# Side-chain replacements in a minibinder against red algal VPS29

An arginine on a strand of the target, met by acidic side chains from a binder helix, was the most distinctive residue of this site. The target was vacuolar protein sorting-associated protein 29 (VPS29) from Rhodophyta, and the binder was a 65-residue miniprotein. All structures, and all judgements of whether binding rose, fell or held, came from computation rather than measurement.

Target sequence: MVLVLAIGDFHVPHRSPGLPQRFKTLLAPGKIQYIFCTGNLSSSEIDEYLRSVSPDVHIVAGDLDSTYYPDKAIVNVGNLSFGICHGHQIIPRDSKSANEALRREMGVDVLITGNSHAVEVWQSNDGGIFVSPGSATGAYTTVNHTVSPPSFVLMDVQGSKVVTYNYILEDTGLRVARENFDSFK

Starting binder sequence: MKRARIELFETEDGFVPFEEFDPGFSREEKEREIEEAIRDFYDGVEGLTEEEAEELLRQAKERIR

That arginine, R178, formed salt bridges with binder E33, E36 and D40. The binder's first strand paired with the target's through backbone hydrogen bonds from I6, L8 and E10 to target R178, V176 and L174, respectively. Each step was applied to the current lead, initially the starting design, and compared with it. All replacements were in the binder.

## Step 1. F9→W/G44→L

The pair F9→W/G44→L was predicted to be beneficial. G44, in the first helix, had only grazed target L26 and Y167, whereas leucine packed against target Y165 and made a backbone hydrogen bond to Y167. On the first strand, W9 lay against target R175 as phenylalanine had. Binder E33 lost its salt bridge to R178.

Added nonpolar contact at position 44 and a broader ring beside the arginine were both plausible contributors, although neither was isolated. This variant became the current lead.

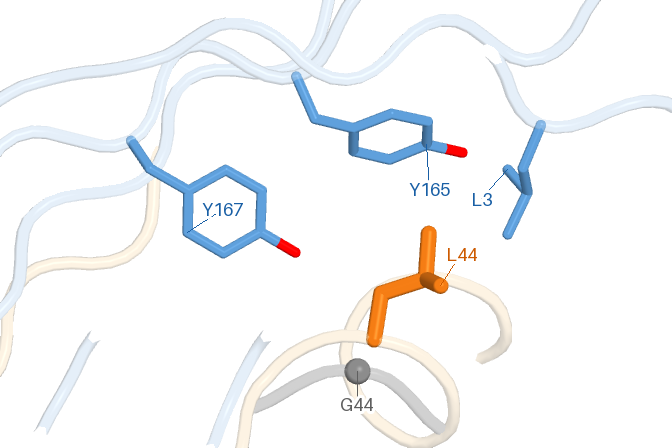
G44→L with target L3, Y165 and Y167, showing the old side chain in gray, the new one in orange and target residues in blue. These views use one predicted model apiece and draw its polar contacts as dashes; some don't hold up in repeat predictions, and the text doesn't count them.

## Step 2. M1→S/I6→F

A beneficial effect was predicted for M1→S/I6→F. The binder's N-terminal methionine had rested on target F181, D182 and F184, while serine merely brushed F184. F6 retained the backbone hydrogen bond to target R178, and binder E46 lost its packing against target L26.

These contacts did not explain the gain, but they suggested that the terminal packing was dispensable. Both replacements were carried forward, with W9 and L44, in the current lead.

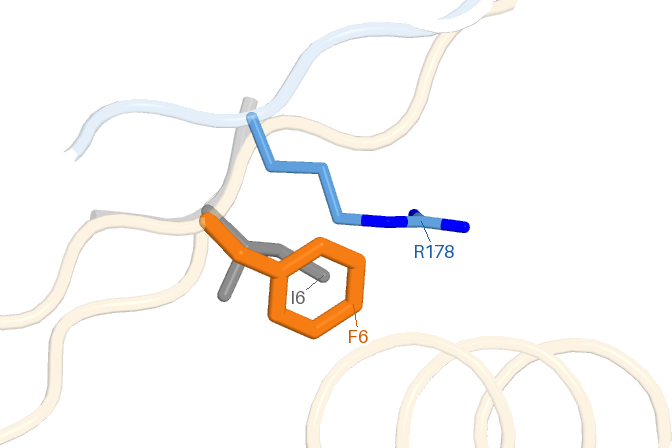
I6→F with target R178.

## Step 3. E19→A/E46→P

E19→A/E46→P was predicted to be strongly deleterious. Loop residue E46 had packed against target T25 and made a backbone hydrogen bond to R22; proline contacted target L26 instead. Binder V45 also lost contact with target V176. Position 19, on the second strand, made no lasting target contact as either residue. This step alone could not assign the loss to either replacement, and the current lead was kept.

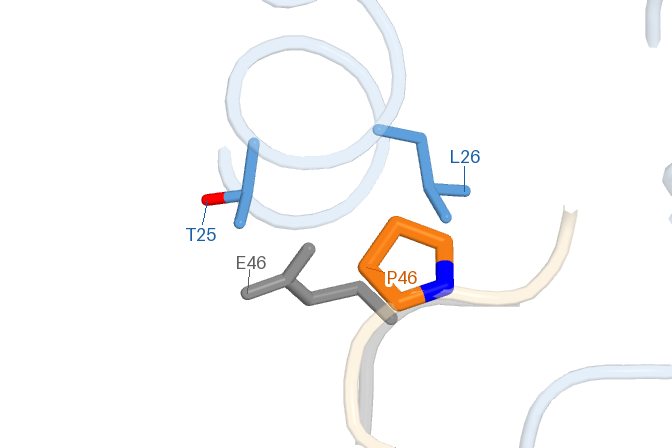
E46→P with target T25 and L26.

## Step 4. R5→P/L8→F

For R5→P/L8→F, the predicted effect was severely deleterious. Proline gave up the packing and salt bridge between binder R5 and target E179, while F8 preserved the backbone bond to target V176. Binder E46 gained a salt bridge to target K31, but binder R3, F41 and L44 lost interactions with target Q123, R178 and Y167, respectively.

Proline lacks both a positive charge and an amide hydrogen, so it may have suited this strand poorly. The bulkier F8 could also have contributed.

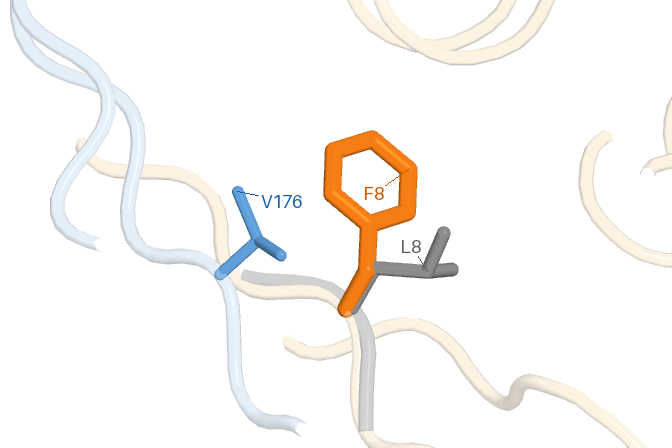
L8→F with target V176.

## Step 5. E33→P/L44→A

Combining E33→P/L44→A was predicted to be deleterious. P33 lacked the hydrogen bond that glutamate made to target N180 in the current lead. A44 still packed against target Y165 and kept the backbone bond to Y167, so those contacts did not require leucine. Elsewhere, binder R3 and D40 lost hydrogen bonds to target Q123 and Y165, and R5 no longer packed against E179. Proline may have distorted the first helix, and alanine offered less nonpolar surface.

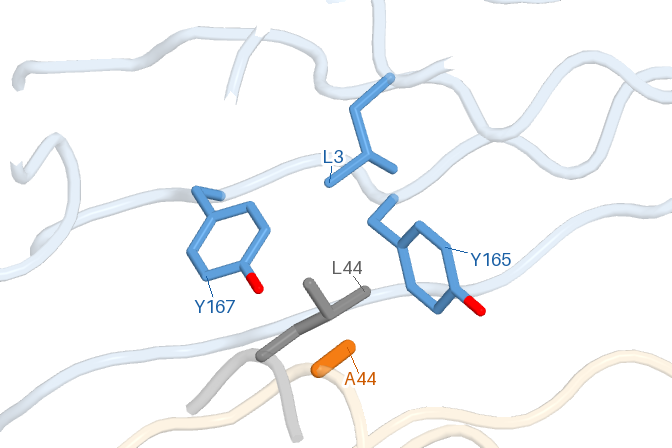
L44→A with target L3, Y165 and Y167.

## Step 6. R5→M/L8→Q

The replacements R5→M/L8→Q were predicted to be strongly deleterious. No reliable bound arrangement emerged, so new contacts could not be assigned. Methionine could not reproduce the salt bridge from R5 to target E179, and glutamine placed a polar group on the strand where L8 had bonded to target V176. Either change might have undermined the pairing.

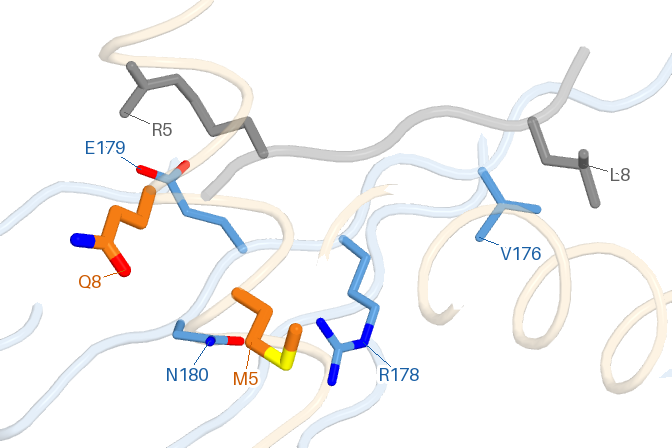
R5→M/L8→Q laid onto the earlier design's pose, with target V176, R178, E179 and N180.

## Step 7. E10→V/F41→I

A large deleterious effect was predicted for E10→V/F41→I. Valine kept the strand pairing and packing with target L174, but lost glutamate's salt bridge to R22, its packing on G173 and its additional hydrogen bond to the L174 backbone. In the helix, I41 still touched target V176 but, unlike phenylalanine, did not reach R178.

Binder W9 gained contact with target E170, while R5 lost its salt bridge to E179. Both shorter side chains apparently did only part of the work of their predecessors.

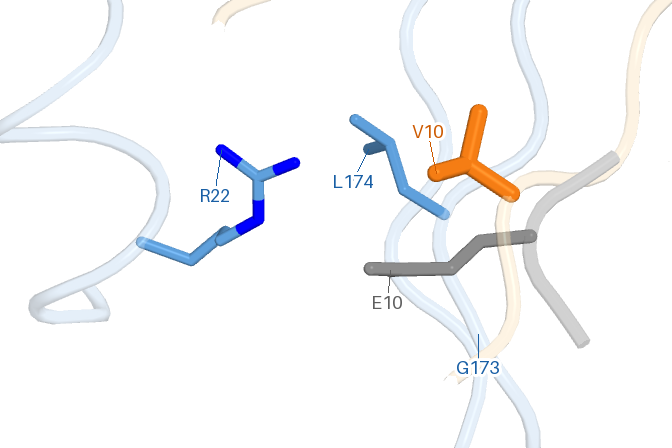
E10→V with target R22, G173 and L174.

## Step 8. F6→Y/E36→D

Although chemically conservative, F6→Y/E36→D was predicted to be deleterious. Y6 maintained the backbone bond to target R178. D36, shorter than glutamate by a methylene group, hardly reached that arginine, and the salt bridge disappeared. The result suggested that reach mattered as well as charge on this helix, though a cost from the tyrosine hydroxyl was not excluded.

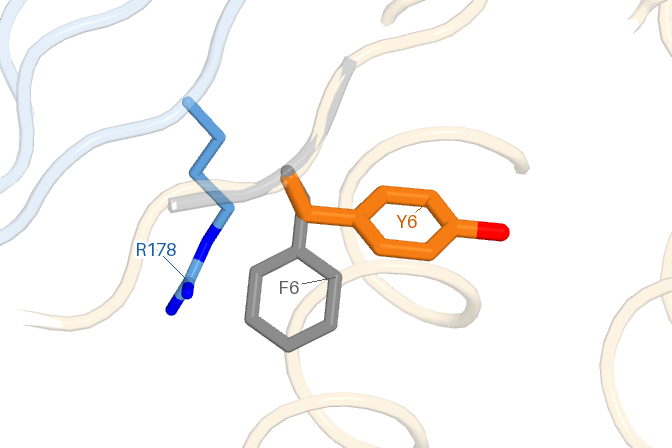
F6→Y with target R178.

## Step 9. F6→G/E36→Q

With F6→G/E36→Q, the prediction was strongly deleterious, and the binder could not be placed with confidence. Both original residues had engaged target R178, F6 through the backbone and E36 through a salt bridge. Glycine probably loosened the strand, while glutamine retained glutamate's length without its charge.

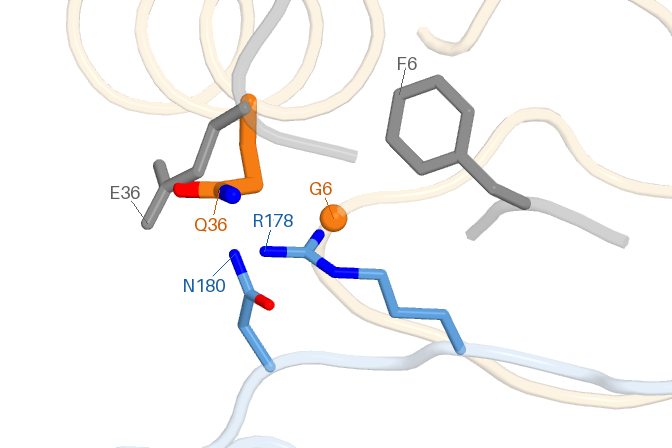
F6→G/E36→Q laid onto the earlier design's pose, with target R178 and N180.

## Step 10. L8→Y/F15→M

L8→Y/F15→M was predicted to have a severely deleterious effect. Y8 kept the backbone bond to target V176 and added packing against it, while M15, on the second strand, lost phenylalanine's marginal contact with target R22. Binder F41 gained contact with target Y165, but R5 and V45 lost packing on target E179 and V176, and L44 lost its bond to Y167. The larger ring may have crowded out V45, or removing F15 may have weakened the binder's fold.

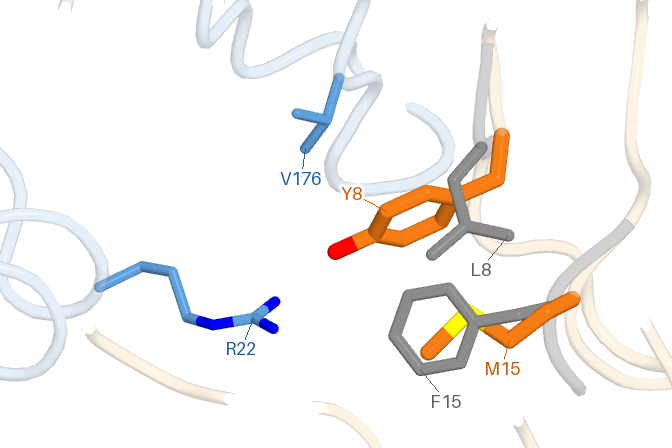
L8→Y/F15→M with target R22 and V176.

## Step 11. L44→E/E46→M

The predicted outcome of L44→E/E46→M was strongly deleterious. E44 left target Y165 and Y167 for the target's M1, and M46 moved from target R22 and T25 to V176. Binder V45 left V176 and took over the tyrosine contacts, while F41 gained and D40 lost packing on Y165. The helix end and loop thus appeared to have shifted, perhaps because the charged E44 avoided the tyrosines or the nonpolar M46 displaced V45.

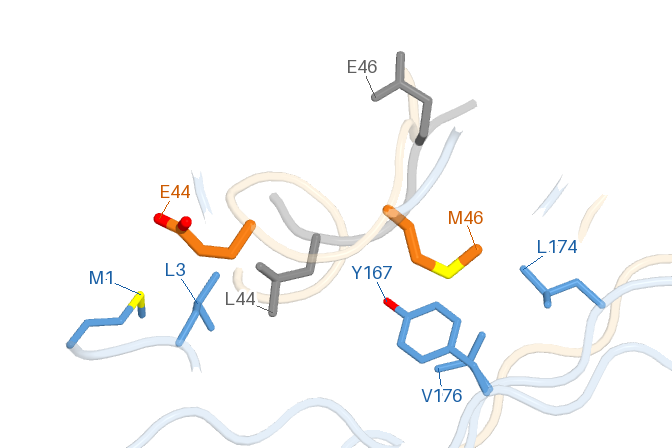
L44→E/E46→M with target M1, L3, Y167, L174 and V176, the old binder laid onto the new pose.

## Step 12. F15→S/E46→F

Introducing F15→S/E46→F was predicted to be highly deleterious. S15 made no persistent target contact, and F46 exchanged target R22 and T25 for L174 and V176. Binder L44 moved from Y165 to the target's M1, and V45 settled against Y165 and Y167. Binder R3 and E10 lost interactions with target Q123 and G173.

The resemblance to step 11 suggested that a large hydrophobic residue at position 46 pulled the loop out of register. Losing the F15 ring may have added to the cost.

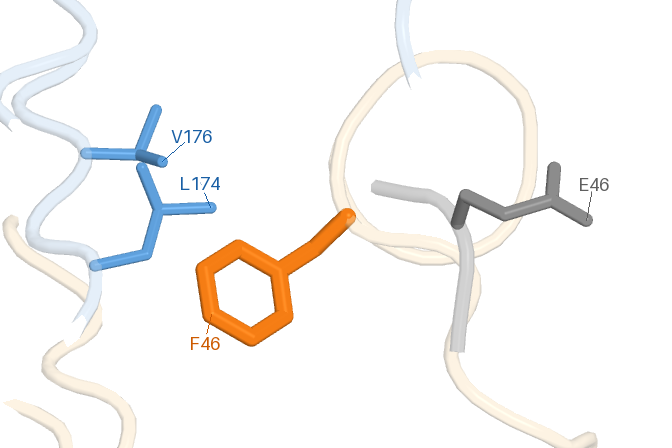
E46→F with target L174 and V176, the old binder laid onto the new pose.

## Step 13. E46→P/I64→L

E46→P/I64→L was predicted to be neutral, and the current lead was retained. P46 again traded target R22 and T25 for L26, while position 64, in the second helix, had no steady target contact before or after.

Proline was therefore tolerated here, which pointed to E19→A as the likelier cause of the loss in step 3, unless L64 compensated. E19 might have supported the binder's own structure.

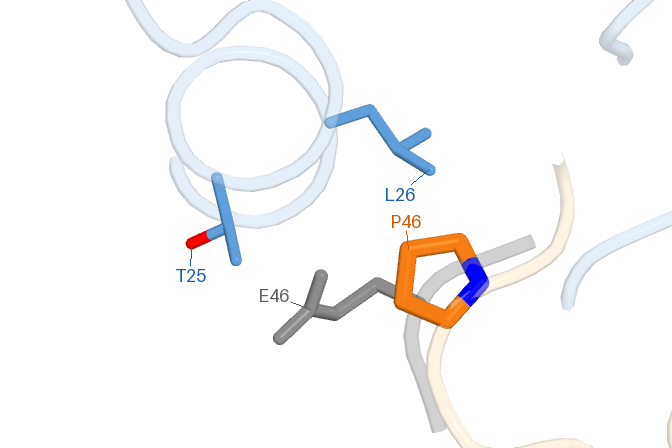
E46→P with target T25 and L26.

## Step 14. L8→E/F15→L

A strongly deleterious result was predicted for L8→E/F15→L. No dependable pose was obtained. Glutamate introduced a charge where L8 had paired with the nonpolar target V176, and leucine removed the ring that had lightly touched target R22. Since F15 contributed little direct contact, any cost at that position probably arose within the binder.

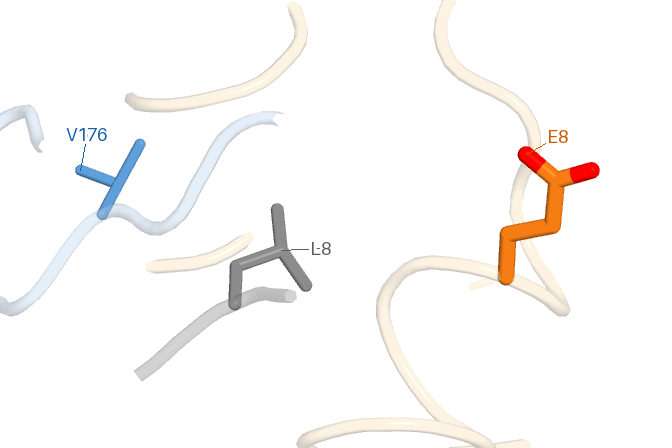
L8→E laid onto the earlier design's pose, with target V176.

## Step 15. R3→Y/L8→G

R3→Y/L8→G was predicted to be severely deleterious, and the bound arrangement was uncertain. In the N-terminal loop, R3 had hydrogen-bonded to target Q123, packed against E179 and F181, and formed a salt bridge with E179. Tyrosine could not supply that charge, and G8 probably made the strand more flexible opposite target V176.

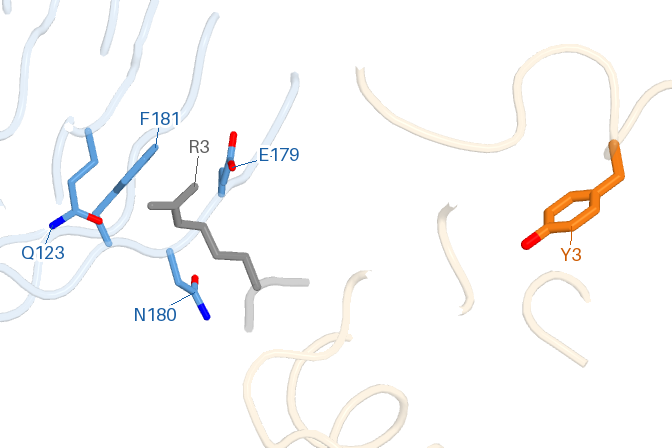
R3→Y laid onto the earlier design's pose, with target Q123, E179, N180 and F181.

## The best design and the preferences of the site

The best design came from step 2 and carried M1→S/I6→F/F9→W/G44→L. It was predicted to bind far better than the starting design, with a confidently modelled interface.

Final binder sequence: SKRARFELWETEDGFVPFEEFDPGFSREEKEREIEEAIRDFYDLVEGLTEEEAEELLRQAKERIR

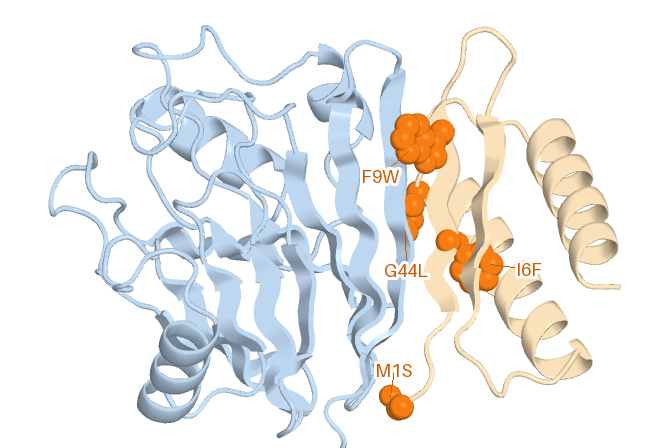
The whole final complex, with the target in pale blue, the binder in pale orange and side chains differing from the start as orange spheres.

Because replacements came in pairs, the preferences at individual positions remained inferences. The predictions favored a binder strand paired with target L174, V176 and R178, carrying phenylalanine at position 6, leucine at 8 and tryptophan at 9. Every variant that replaced L8, whether with an aromatic, polar or charged residue or with glycine, fared far worse.

Complementary charges surrounded this strand: binder R3 and R5 at target E179, E7 at R175, E10 at R22, and E36 and D40 at R178. From the helix and following loop, the favored design placed F41 and V45 against target V176 and L44 against Y165.

The predictions argued against proline or glycine in the pairing strand, proline within the first helix, and shortened or neutralized salt-bridge partners. They also disfavored charge at position 44, large hydrophobic residues at 46, and replacement of binder F15 or E19, despite how little these two touched the target.